The surface that this binder covers on glucose 1-dehydrogenase 2, from Bacillota, is a largely helical patch bordered by loops. One helix supplies much of it, presenting threonines, glycines and tyrosines with charged residues toward either end. The binder is a 75-residue miniprotein that lays two helices against this patch.

The target sequence is: MDYNSLKMEQLGSVRDMFGLKGKKALVTGAAGGIGRSCAHAFAELGADVALMDISSRLTQLTGYAGYLETKFGIKAVPLTGDVADEESVDTFMEDAVREFGTLDILFSNAGIAGGVNRGSDISMEDWNKIIGINLTGMLLTGRYGANVMKRDGHGGSIIFTSSMSGAIINKKPETGARYAPGYPATKAAVRHLAKSMAMDYVEYGIRVNSISPGIILSGLHDGWDRAIMDEAARMIPMRRFGSLDEIMGVVAFLAGGLSSYMTGTDITVDGGYTVW

The starting design is: MRREDFSEEDVEEFEELAEAYLREMLEARRKLKESKDEEEAEELKEEVEEYAELIMSAHDAEEEAEEYLEARRRR

In silico complex, binder last:
Amino acid sequence: MDYNSLKMEQLGSVRDMFGLKGKKALVTGAAGGIGRSCAHAFAELGADVALMDISSRLTQLTGYAGYLETKFGIKAVPLTGDVADEESVDTFMEDAVREFGTLDILFSNAGIAGGVNRGSDISMEDWNKIIGINLTGMLLTGRYGANVMKRDGHGGSIIFTSSMSGAIINKKPETGARYAPGYPATKAAVRHLAKSMAMDYVEYGIRVNSISPGIILSGLHDGWDRAIMDEAARMIPMRRFGSLDEIMGVVAFLAGGLSSYMTGTDITVDGGYTVW
Amino acid sequence: MRREDFSEEDVEEFEELAEAYLREMLEARRKLKESKDEEEAEELKEEVEEYAELIMSAHDAEEEAEEYLEARRRR
């Protein structure tokens, strides 16, 4: 590497480096709020987007794909599958490549909070399900996405959805139960898995990073009991929930050229929840 | 809507509503691809967006109903 000169005229354009024109993205968990909003951000920035979720969400995926194509003029395709099943991951990845020719961006976001919360008495069935989706699914989707990027030799960006619950155990509310151990355990593992896979793929120009959202306001919380929401908000230093707008830009940042020197890192977006 | 008692028939109705909205949205998209009138094209784009919002709303309602029924079955 030549260190003899660095010139100011060699700086890139921040706006151009943020853009995703011509890029091909796959989003898993795309019917959910975070997945939809990030797919929206990718499409707005010029990427073609494959929207993947379970088969029962096909109507929503098809509707959202049509919306993105109409609004932004990019190609959007619905895909269905099961991230916990390797053959299914292979299939929907092949389908994405058939539609786009390649893959530049993978937002591996599919996940579940788990079923009925029984604390550490969680059934082995529920435990295995959450491990399969939240952790095994990240490995499988990441591996198969990276295989495409390696095959085509152009590098890429892989982003995993972790959680603030991967760093800290949420305070038990007065009127509810704490998370069962599967969710926080898988989310902690995901951020470390991202680091491990980042090292495996760095020689191929593939970056692997994670995002750790805090409590993000969804449509299901509209009109929810105000006292419950106020209690949850008091546990956050910013005294409010985050919005989907506040997540999608960070994911887009990790997808594009502004984060080109970042790999193996986690970005926490939690209103300060995990630092006090 | 919040704190409503949902039935299994409500889940089916939300699914059917989402599918009906999807059909309308796809028809609007088909018309948009054929349109040569700039004003008509803009109205069709708004229609596509409105139906997409309705599909998402029906899905959110379906999901709420499913969660209610699952919680009730666990008692």

All structures and outcomes here are computed rather than measured, so every statement about binding is a prediction from a modelled interface. Each variant is made from, and compared with, the best design so far, called the parent.

If L is changed to N at position 22, the parent is predicted to remain by far the better binder. L22, on the binder's first helix, rests against target T59 and T62, whose methyl groups suit a nonpolar partner. Asparagine offers a polar amide instead, and the variant cannot be placed reliably on the target.

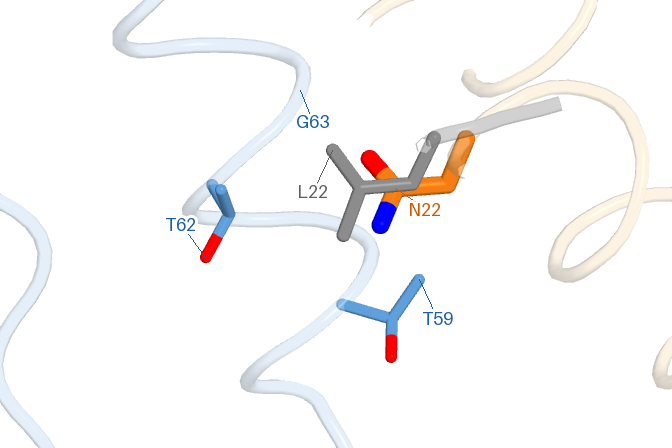
L to N at binder position 22 beside target T59, T62 and G63, with the old side chain gray, the new one orange and target residues blue. Only one of the repeated predictions is pictured each time, with dashes for its possible hydrogen bonds; the text goes by what most predictions agree on, which may be fewer bonds.

The variant with L to Y at position 22 is predicted to bind much worse. Tyrosine keeps a good deal of nonpolar surface, but its rigid ring may fit poorly where leucine meets the two threonines. No dependable binding position emerges.

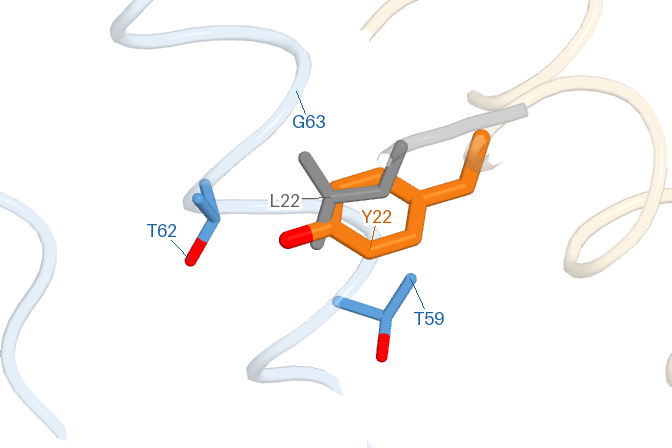
L to Y at binder position 22, with target T59, T62 and G63.

Changing E to M at position 19 and R to F at position 29 seems to hurt predicted binding badly. On the first helix, binder E19 only grazes target T59, whereas R29 lies against target G66 and forms a salt bridge with E69. Phenylalanine cannot supply that charge, a plausible cause, although the paired changes and an uncertain model leave the question open.

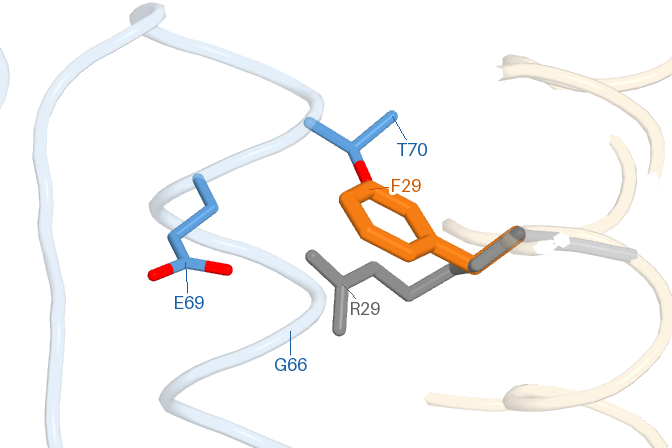
R to F at binder position 29, overlaid on the parent's pose, with target G66, E69 and T70.

With L to V at position 22, predicted binding deteriorates sharply. Valine is nonpolar but shorter, and branches next to the backbone, so it may fall short of target T59 and T62 while also suiting a helix less well. The complex is again poorly defined.

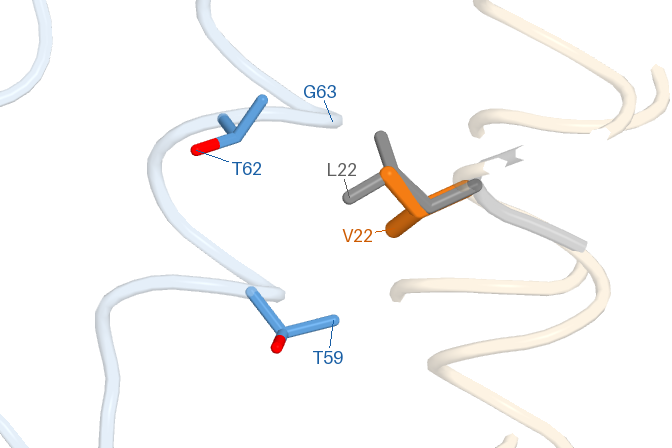
L to V at binder position 22, with target T59, T62 and G63.

Under L to R at position 22 and R to H at position 29, the modelled interface becomes much weaker. A charged group replaces the leucine beside the target's threonines, and a shorter, mostly neutral histidine replaces the partner of target E69. Either could explain why the binder finds no settled placement.

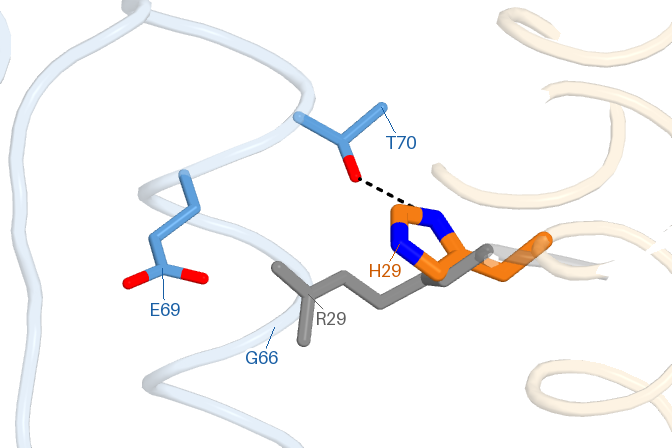
R to H at binder position 29, with target G66, E69 and T70.

Where R is changed to K at position 3 and I to N at position 55, predicted affinity falls steeply. R3, in the binder's opening loop, forms a salt bridge with target D225, and lysine retains its charge. I55, on the second helix, brushes target T59, Q60 and G63. Asparagine there might disturb the binder's own helices, but the model is too uncertain to show this, and neither change is isolated.

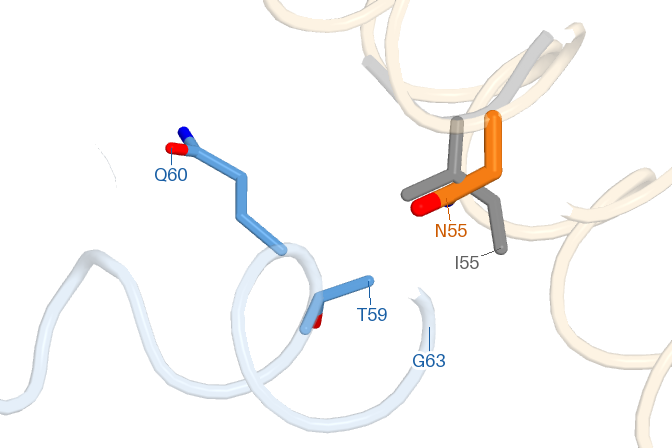
I to N at binder position 55, with target T59, Q60 and G63.

If K is changed to H at position 45, the parent is expected to stay the better binder. K45, on the second helix, leans on target T70, presumably through its flexible hydrocarbon stem. A compact ring may not reproduce that contact, and the variant's position on the target is unresolved.

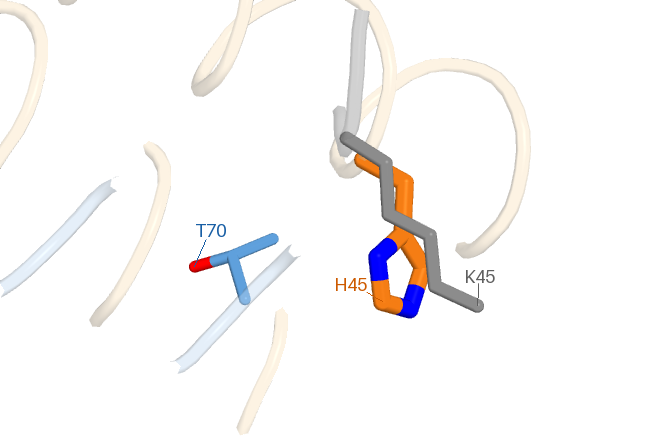
K to H at binder position 45, with target T70.

The variant with R to K at position 3 and R to I at position 29 is predicted to bind worse, and has no trustworthy docked arrangement. Lysine could in principle still pair with target D225, but isoleucine cannot pair with target E69. Losing that salt bridge is a reasonable suspect, though the lysine may also contribute.

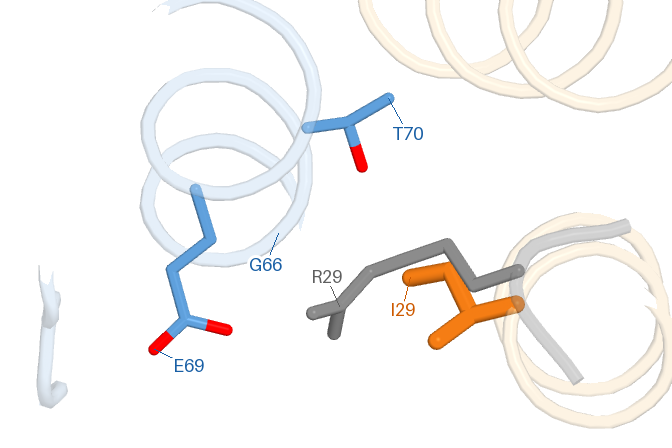
R to I at binder position 29, with target G66, E69 and T70.

The change of L to G at position 22 seems, by prediction, to do severe harm. It removes the side chain that meets target T59 and T62 and tends to loosen a helix, and no convincing complex is found. With smaller, larger and polar replacements all faring badly, the site appears to depend on leucine's particular size and shape.

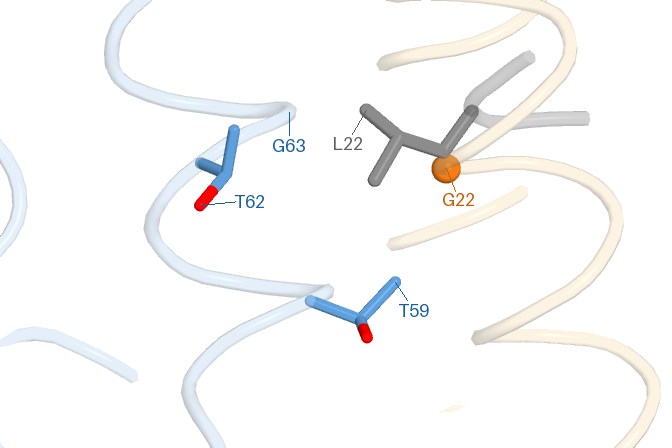
L to G at binder position 22, with target T59, T62 and G63.

With L to Y at position 22 and L to I at position 32, computed binding deteriorates greatly. Binder L32, on the first helix, makes only glancing contact with target T70. The placement remains uncertain, and since the tyrosine alone gives a large loss, little can be learned about the isoleucine.

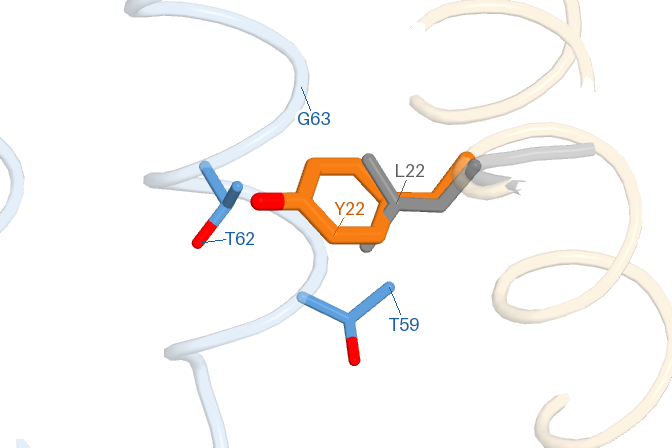
L to Y at binder position 22, overlaid on the parent's pose, with target T59, T62 and G63.

Under R to G at position 3 and D to L at position 60, the interface is predicted to weaken. Glycine gives up the salt bridge to target D225 and makes no lasting contact. On the second helix, D60 lies at the edge of contact with target R36, while leucine settles against target G219 instead. That new contact apparently does not make up for removing two charges that complement the target.

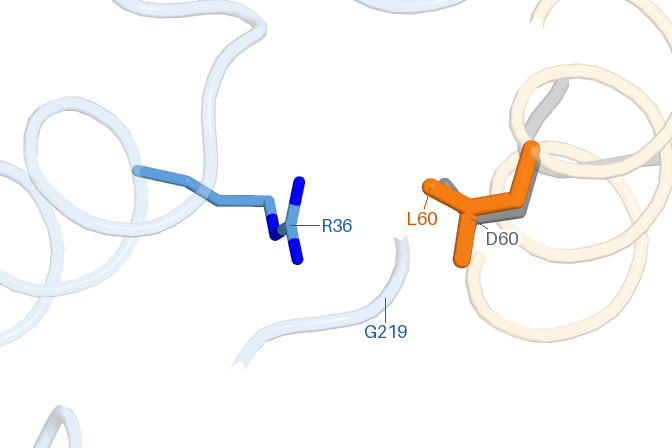
D to L at binder position 60, with target R36 and G219.

Where E is changed to K at position 62, predicted affinity climbs. The glutamate, on the second helix, has no persistent target contact; the lysine just reaches target S56, while binder E66 loses its salt bridge with target R57. These contacts do not readily explain the gain. The variant becomes the parent.

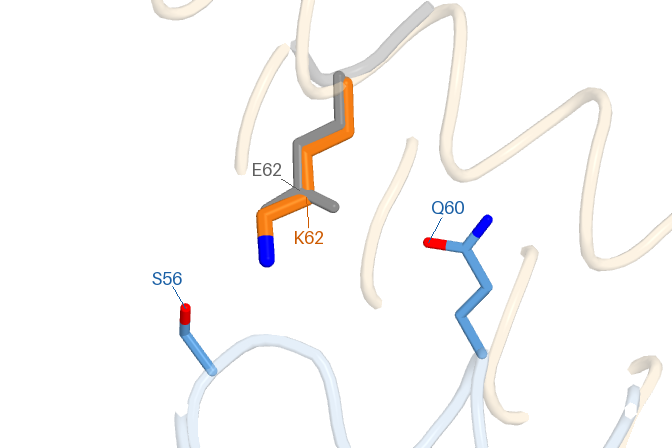
E to K at binder position 62, with target S56 and Q60.

If M is changed to F at position 56 and H to S at position 59, the parent is predicted to be outperformed. Both sit on the second helix. M56 contacts target R36 and Y64, whereas phenylalanine concentrates on Y64, a natural partner for an aromatic ring. Serine keeps contact with target Q60 but gives up histidine's hydrogen bond to it and its contact with target R57. Elsewhere, binder M25 gains contact with target G66, and binder R29 hydrogen bonds to that glycine's backbone. The pair may let the helices seat more closely, though neither change can be credited alone. Both are carried forward.

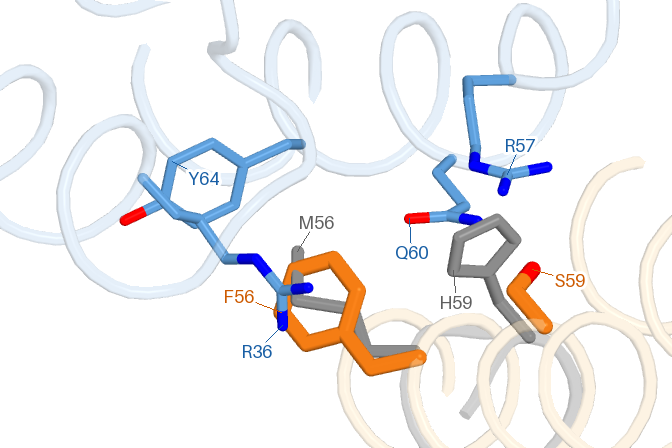
M to F at binder position 56 and H to S at position 59, with target R36, R57, Q60 and Y64.

The variant with R to Y at position 2 and R to Y at position 29 is predicted to bind far worse. At position 2, in the opening loop, either side chain only skims target G223. Binder R29, however, lies against target G66, hydrogen bonds to its backbone and to T70, and forms the salt bridge with E69. Tyrosine manages only a hydrogen bond to E69, and binder M25 also loses target G66. The collapse of this network is the likelier cause.

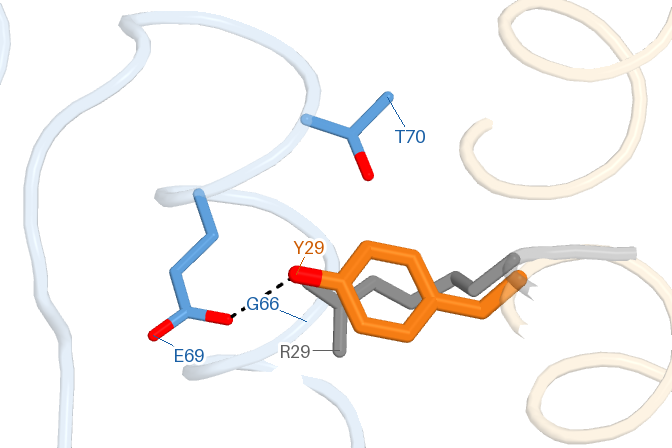
R to Y at binder position 29, with target G66, E69 and T70.

Changing A to V at position 52 and D to E at position 60 seems to help predicted binding greatly. On the second helix, A52 contacts only target Y67, whereas valine reaches G63, Y64 and Y67, plausibly filling space left by the glycine. Glutamate, one methylene longer than aspartate, turns a marginal contact with target R36 into a salt bridge. Binder F56 gains target A31 and Q60, although binder E15 loses a hydrogen bond to target T59 and binder M25 loses target G66. Both changes make chemical sense, their shares are unknown, and both enter the parent.

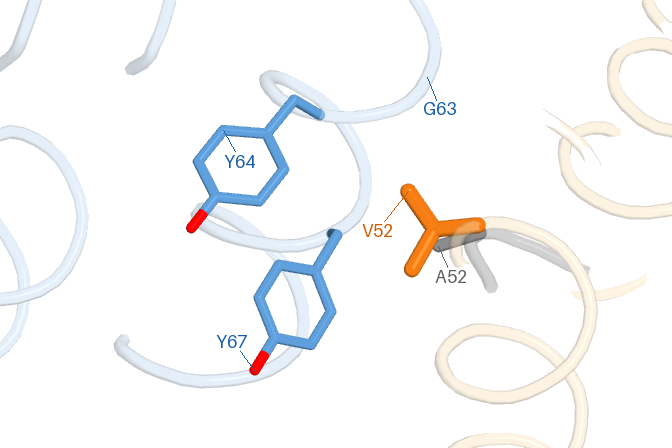
A to V at binder position 52, with target G63, Y64 and Y67.

With V to H at position 48, predicted binding deteriorates markedly. V48, on the second helix, rests on target T70, and histidine touches both T70 and Y67. Yet binder R29 loses its hydrogen bond to the backbone of target G66, binder K45 loses target T70, and binder V52 loses target Y64. The larger ring probably wedges the surfaces apart, and the parent is kept.

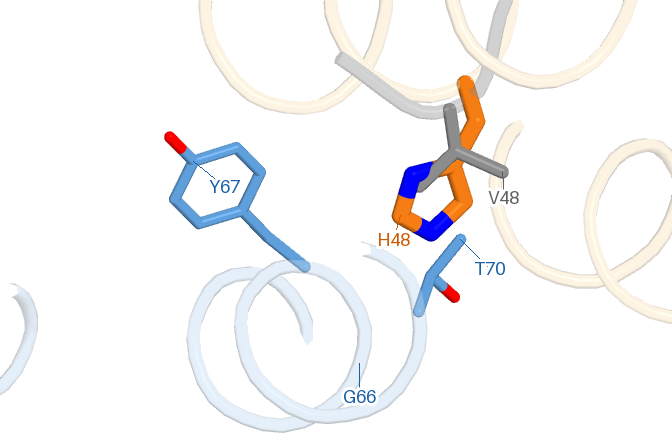
V to H at binder position 48, with target G66, Y67 and T70.

The best design overall therefore carries V52, F56, S59, E60 and K62. It has a confidently modelled interface and is predicted to bind far better than the starting design.

Its sequence is: MRREDFSEEDVEEFEELAEAYLREMLEARRKLKESKDEEEAEELKEEVEEYVELIFSASEAKEEAEEYLEARRRR

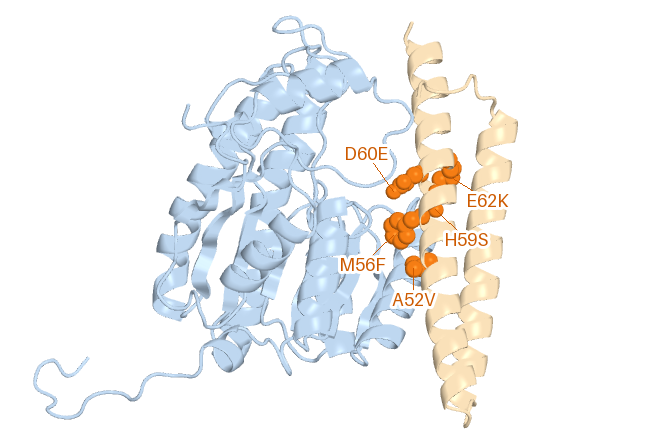
The final complex, with the target pale blue, the binder pale orange and side chains that differ from the start as orange spheres.

For this target, the predictions favor closely fitted nonpolar side chains along the exposed helix. Binder L22 covers target T59 and T62, and binder M25 covers target G63. On the second helix, V48 and the stem of K45 meet target T70, V52 fits among target G63, Y64 and Y67, and F56, introduced with the small S59, spans target A31, R36, Q60 and Y64.

Around this center they favor long, complementary charged side chains. Binder R29 pairs with target E69 and hydrogen bonds to G66 and T70, although it is never varied alone. Binder E60, E63 and R74 pair with target R36, R57 and D126, respectively, and binder K62 reaches the backbone of target S56 in the final model. The predictions argue against replacing L22, giving up the arginine at position 29, or putting histidine at position 45 or 48, where an added contact, as at 48, can cost the fit of its neighbors.